# Designing a minibinder for a Planctomycetota ribonuclease H

Target, ribonuclease H from Planctomycetota (possibly a single domain): MPKPDFKLFTDGGASPNPGPGGWAFILASADGQMSEHFGGEPDSTNNRMEMTAVIRGFEAALAASEGGKPALELIADSKYVLQGLQDWMPGWKKRGWMKAGKPAKPVLNVDLWKQLDVLSQQLDLTFTWVRGHTGHLGNERCDELVKDGIRSVGGTVASER

Starting design, a 63-residue helical minibinder: MLAAVRRIRAFLRRLLAAGNHELYRAIMWDPLWNADDPYSERFRARAEAFLEGRGSERDFRPR

In silico complex, binder last:
Amino acid sequence: MPKPDFKLFTDGGASPNPGPGGWAFILASADGQMSEHFGGEPDSTNNRMEMTAVIRGFEAALAASEGGKPALELIADSKYVLQGLQDWMPGWKKRGWMKAGKPAKPVLNVDLWKQLDVLSQQLDLTFTWVRGHTGHLGNERCDELVKDGIRSVGGTVASER
Amino acid sequence: MLAAVRRIRAFLRRLLAAGNHELYRAIMWDPLWNADDPYSERFRARAEAFLEGRGSERDFRPR
């Protein structure tokens, strides 16, 4: 397996869902740098916050890159986001961002999927799914930061894990 | 094994609470980068040595 330039850990959620949302990412680079980031939106969903975390993380990796098409491993517990990036987006793009079916319906969260499409084309992506809440250090730390994001927009979550 | 992991996590939280973000990031990078084995025997040995005064933050950075 080629070694990445970056490893990106993401998480997001809303409490309640829908409701106050938080997103977080941790970016680690091959040269030994790491950073932690979080934010919030007062009225969102779990899936939108998971997508926002990835968008902000991809942007941070591109900003930290010295050009080219950096290799990035995305580590996340969101099957929705990972399946969208790996499996669903090629079909959605071919159908003009419409779900297959009768009648054809617009893809949910298309605004964020279009941003992910633009960003993902600038990265050499690999994907790693982790089961949430099972002791994965990056995932557990992102979960703590997501709670900070939710609190930053007036949401209420437990202060300890 | 679990006791060592809890001790290391508690130390990382103390670094954050004290505002020692440089040391926090230096120690935290290793298990993040080695995400398939984030509490490897190598990382735990280095972390324990550091907590006992026998190591340095450079032990957690790539060369």

The site on the target spans strands carrying F9, I26, M34 and E36, neighbouring loops, and a helix carrying L137, E140, R141 and E144. The binder meets it mainly with helices 1 and 2.

All structures and changes in binding here are computed, and none has been checked by measurement. Each trial makes substitutions in the binder's running best, initially the starting design.

## Trial 1: R9Q and W33A

R9, in helix 1, forms a salt bridge with target E140 and hydrogen-bonds to the G135 backbone. W33, in helix 2, lies against target P4, F6, K7 and A28 to A30. The R9Q/W33A variant shows much poorer predicted binding and cannot be placed reliably on the target. Losing the broad tryptophan ring is a plausible cause, though the substitutions are not separated.

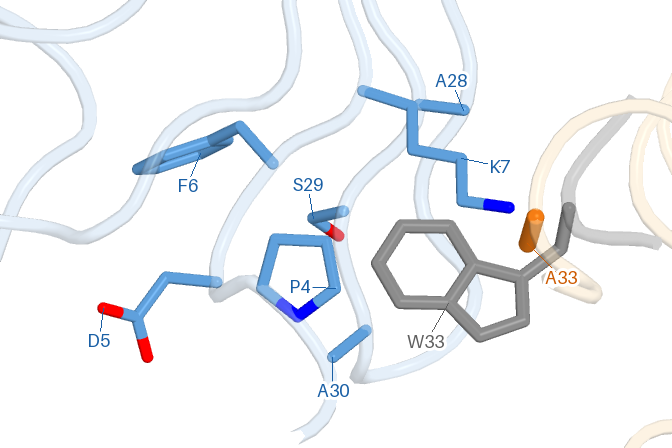
W33A near target P4, F6, K7 and A28 to A30, with the old side chain gray, the new one orange and target residues blue. These views use one predicted model apiece and draw its polar contacts as dashes; the discussion ignores those that don't recur across predictions.

## Trial 2: R9K and W33Y

These substitutions revisit the arginine at target E140 and the tryptophan beside target F6. The variant's modelled bond with the target is weaker than in the running best. K9 keeps the salt bridge but loses the hydrogen bond to target G135. Y33 reaches target K3 and the P4 backbone but leaves F6. Either loss could matter, despite the similar chemistry.

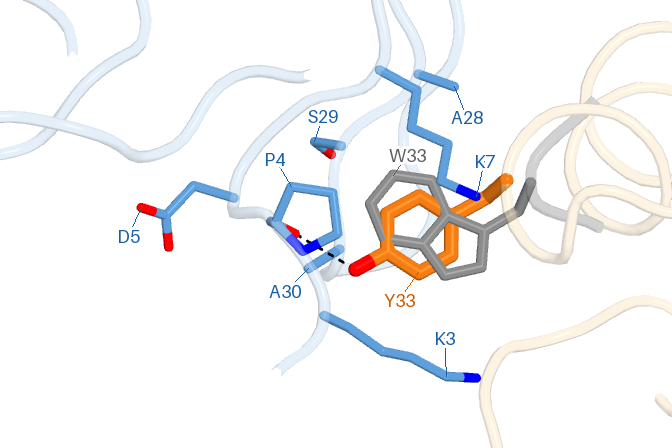
W33Y with target K3, P4, K7 and A28 to A30.

## Trial 3: Y24V and L32H

In helix 2, Y24 hydrogen-bonds to target E36 and R141, and L32 rests on target F9. The pair appears highly detrimental to predicted binding, and no dependable pose emerges. Valine cannot make tyrosine's hydrogen bonds, and polar histidine probably suits a hydrophobic patch poorly.

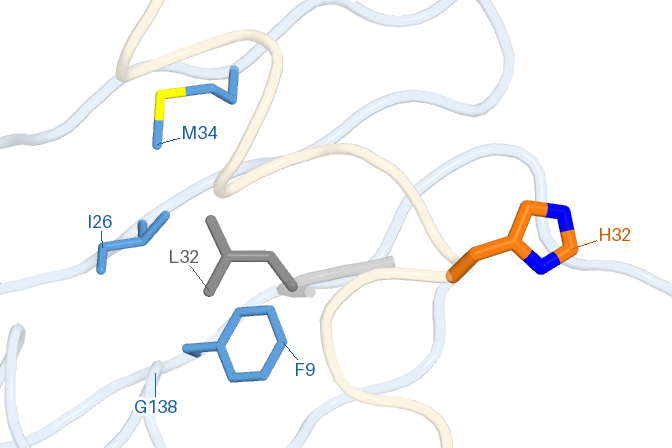
L32H, overlaid on the earlier pose, with target F9, I26, M34 and G138.

## Trial 4: L16Q and L32I

L16, in helix 1, only grazes target R141, while L32 contacts target F9. The variant shows much poorer computed binding. Q16 stays peripheral, I32 finds no stable contact, and the binder shifts. Isoleucine branches nearer the backbone than leucine, so shape may matter at position 32, although L16Q could contribute.

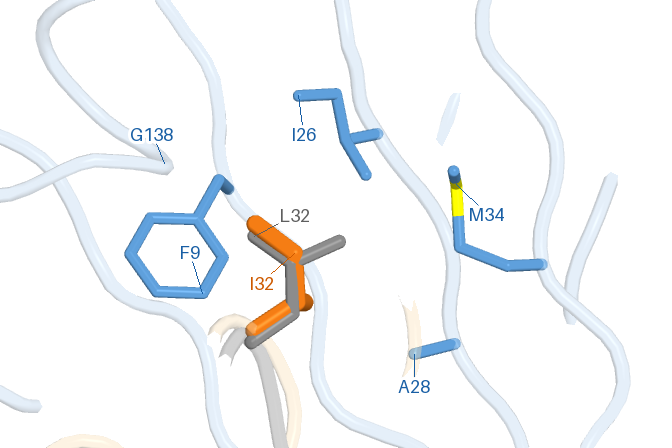
L32I with target F9, I26, A28, M34 and G138.

## Trial 5: M28F and A49L

M28, in helix 2, lies against target M34 and L137; A49, in helix 3, has no lasting target contact. The variant's bond with the target is predicted to be weaker than in the running best. F28 adds target R141 and L49 remains uninvolved, but binder A35 and Y39 lose their contacts. A rigid ring may fit less easily than flexible methionine.

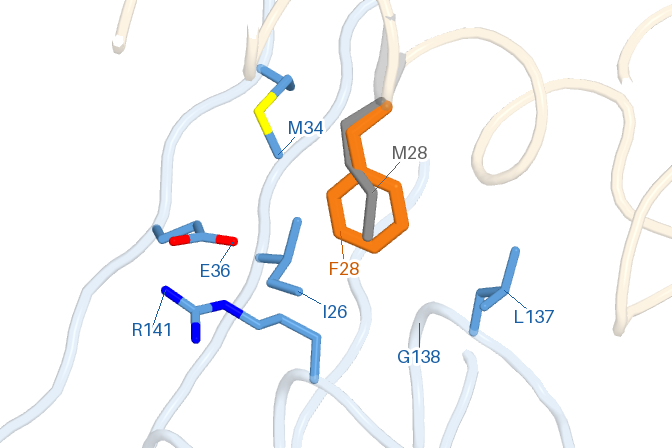
M28F with target I26, M34, L137 and R141.

## Trial 6: R9Q and P31L

R9 pairs with target E140, and P31, in helix 2, touches target L137. These substitutions appear beneficial to predicted binding, and both carry forward into the new running best. Q9 hydrogen-bonds to target E140 and joins L31 against L137, while binder R6 takes over the salt bridge. Leucine may steady the helix and cover that hydrophobic side chain better, though neither substitution is isolated. Glutamine is evidently acceptable here, pointing toward W33A as the problem in trial 1.

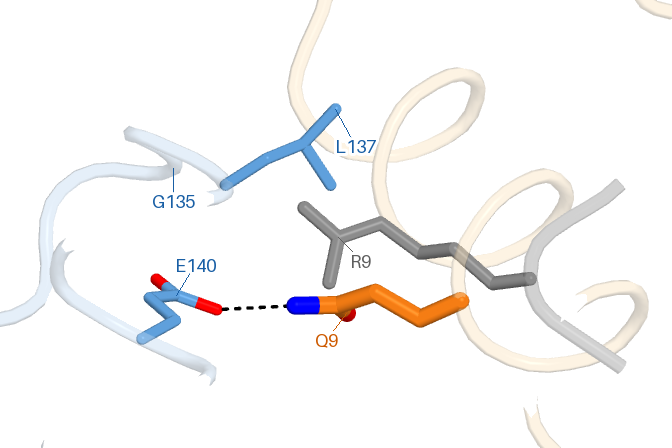
R9Q with target G135, L137 and E140.

## Trial 7: Q9E and M28F

Q9 hydrogen-bonds to target E140, and M28 now contacts target M34 and R141. The variant shows poorer modelled binding. E9 puts a negative charge beside target E140, and binder R6 loses its salt bridge. F28 adds target I26 and L137. Repulsion is a likely factor, but M28F has now featured in two setbacks.

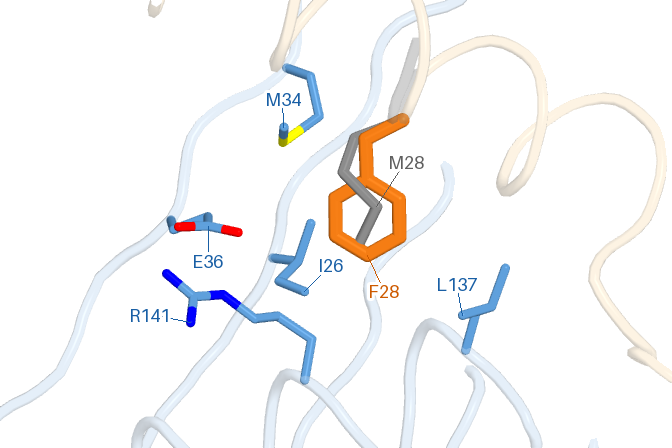
M28F with target I26, M34, E36, L137 and R141.

## Trial 8: Q9A and R25L

Q9 contacts target L137 and E140; R25, in helix 2, leans on target M34. The expected bond with the target is weaker than in the running best. L25 still meets target M34, but A9 scarcely reaches L137, and the R6 salt bridge disappears. Alanine may be too short, though R25L could share responsibility.

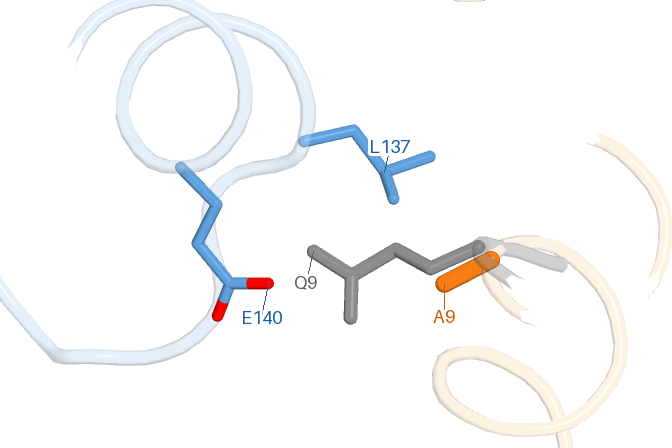
Q9A with target L137 and E140.

## Trial 9: N20D and S56T

N20 and S56 sit in binder loops without consistent target contacts. The pair appears beneficial to computed binding, and both join the running best. Neither new residue engages the target, although binder P38 gains a contact with target G135. The contacts give no clear explanation.

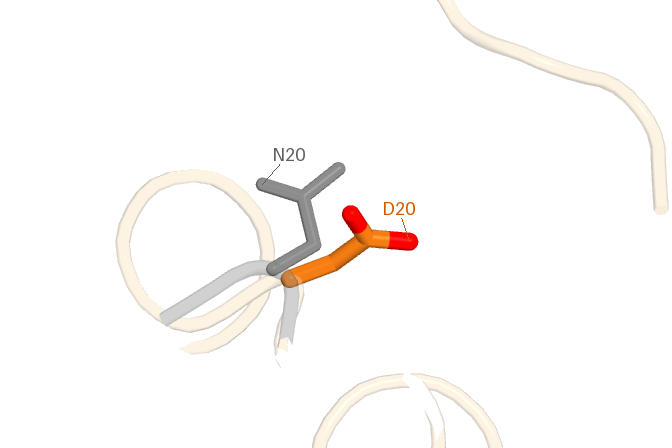
N20D, with no target residue close enough to draw.

## Trial 10: R6Y and L16F

In helix 1, R6 forms the salt bridge with target E140, and L16 brushes target R141. The variant shows essentially unchanged predicted binding and is not kept. Y6 leaves the target, F16 remains marginal, and Q9 loses its hydrogen bond. The bonds to target E140 may therefore be dispensable, unless L16F compensates.

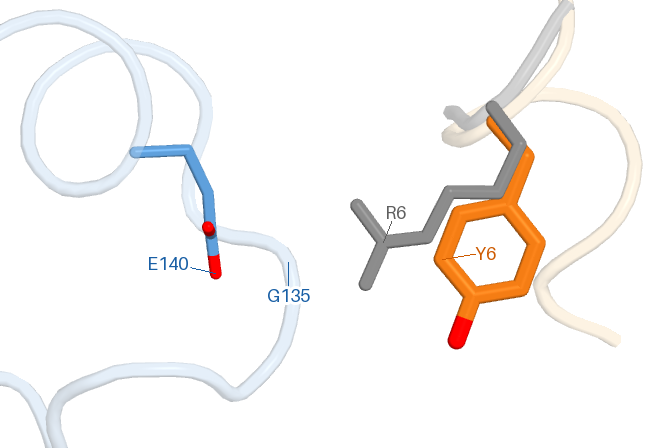
R6Y with target G135 and E140.

## Trial 11: P38K

P38, in the loop after helix 2, rests against target G135 and H136. In the P38K variant, the modelled bond with the target is weaker than in the running best. Lysine makes no lasting contact. Proline's compact ring probably both fits the target loop and restrains the binder's own.

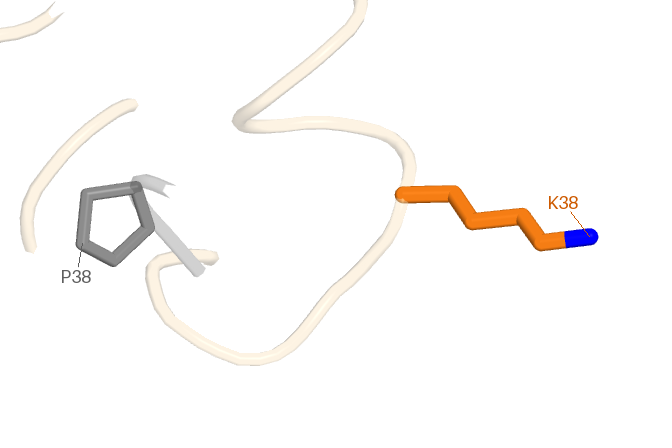
P38K, with the old binder overlaid on the new pose and no target residue close enough to draw.

## Trial 12: Y24V

Y24 lies against target M34 and E36 and hydrogen-bonds to E36 and R141. Y24V appears detrimental to predicted binding. Valine loses these contacts, and the binder's bonds to target E140 also vanish. Tyrosine's reach and hydroxyl likely let it bridge the target's strand and helix. The drop is milder than in trial 3, suggesting that L32H added harm there, although the backgrounds differ.

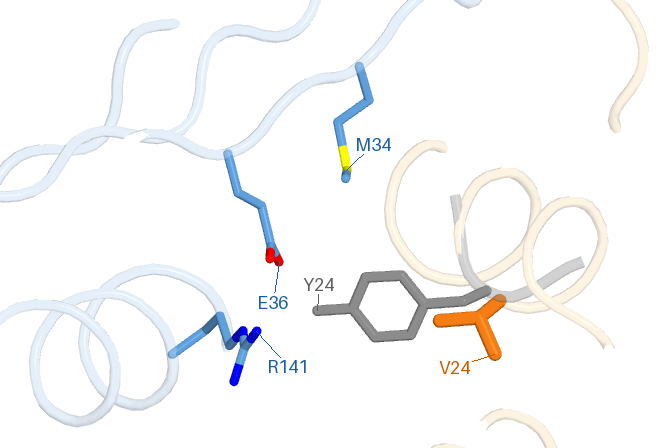
Y24V with target M34, E36 and R141.

## Trial 13: L31P and D36T

L31 contacts target L137, and loop residue D36 just skims target H136. The variant shows much poorer computed binding. P31 still touches target L137, but T36 has no stable contact, and the bonds to target E140 are lost. Restoring proline may alter how helix 2 sits, consistent with trial 6, though D36T could also be responsible.

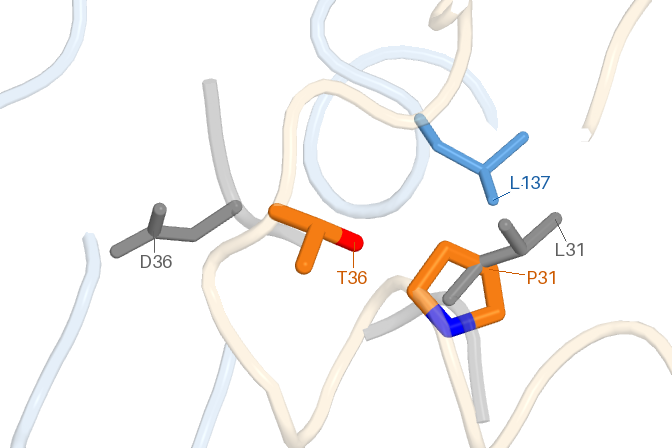
L31P and D36T, with target L137.

## Trial 14: D36P

D36, in the loop after helix 2, makes only glancing contact with target H136. The variant's predicted bond with the target is stronger than in the running best, and D36P is kept. P36 touches just as lightly, so contacts do not explain the gain. Proline may stiffen the loop in a favorable shape.

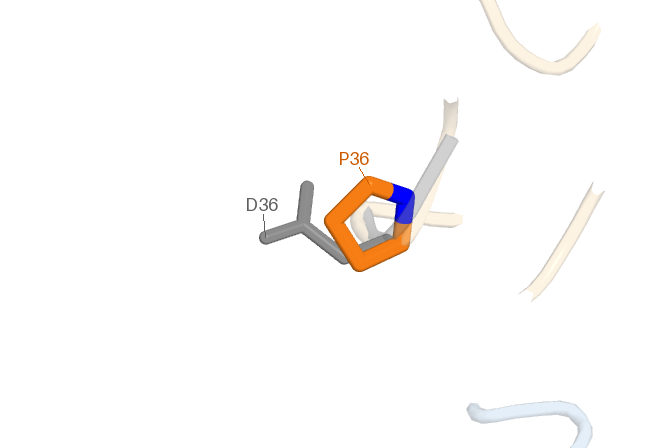
D36P, with no target residue close enough to draw.

## Trial 15: R13H

R13, in helix 1, forms a salt bridge with target E144. R13H appears inconsequential for modelled binding and is not adopted. Histidine lies against target E144 and hydrogen-bonds to it, suggesting that a polar partner suffices without a full charge.

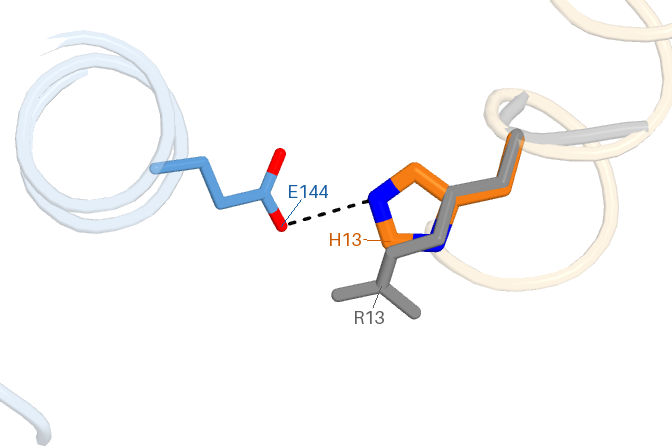
R13H with target E144.

## Trial 16: L31E

L31 sits against target L137. The L31E variant shows much poorer predicted binding. E31 still touches that leucine, but binder L32 loses it, and P38 leaves target G135 and H136. A carboxylate beside this hydrophobic patch probably pays a penalty for shedding water and unsettles neighbouring contacts.

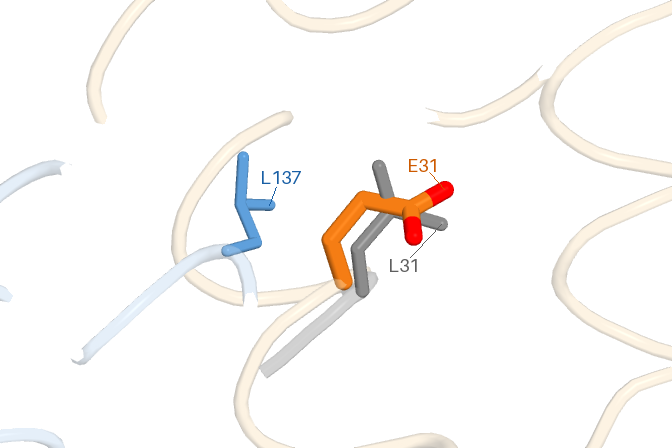
L31E with target L137.

## The final design

The overall best comes from trial 14 and carries R9Q, N20D, P31L, D36P and S56T. Its interface is modelled with confidence, and its predicted binding is far better than at the start.

Final sequence: MLAAVRRIQAFLRRLLAAGDHELYRAIMWDLLWNAPDPYSERFRARAEAFLEGRGTERDFRPR

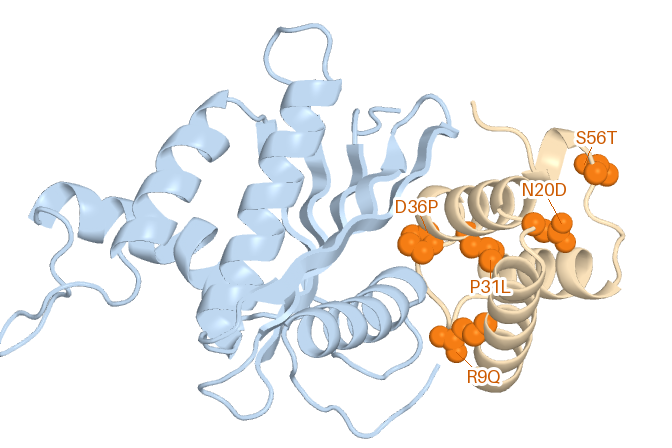
The final complex, with the target pale blue, the binder pale orange and side chains that differ from the start as orange spheres.

## What this target wants

The predictions favor a hydrophobic face on binder helix 2: leucine at 31 against target L137, leucine at 32 against target F9 and L137, and tryptophan at 33 across the patch around target F6 and A28. Binder M28 and W29 cover target M34, while Y24 supplies hydrogen bonds to target E36 and R141. Prolines suit binder loop positions 36 and 38. Near target E140 and E144, the models accept neutral polar partners such as binder Q9 or H13.

Single substitutions argue against glutamate at binder position 31, valine at 24 and lysine at 38. With evidence only from paired substitutions, the predictions also discourage a smaller residue at 33, histidine or isoleucine at 32, proline at 31, phenylalanine at 28, and glutamate or alanine at 9.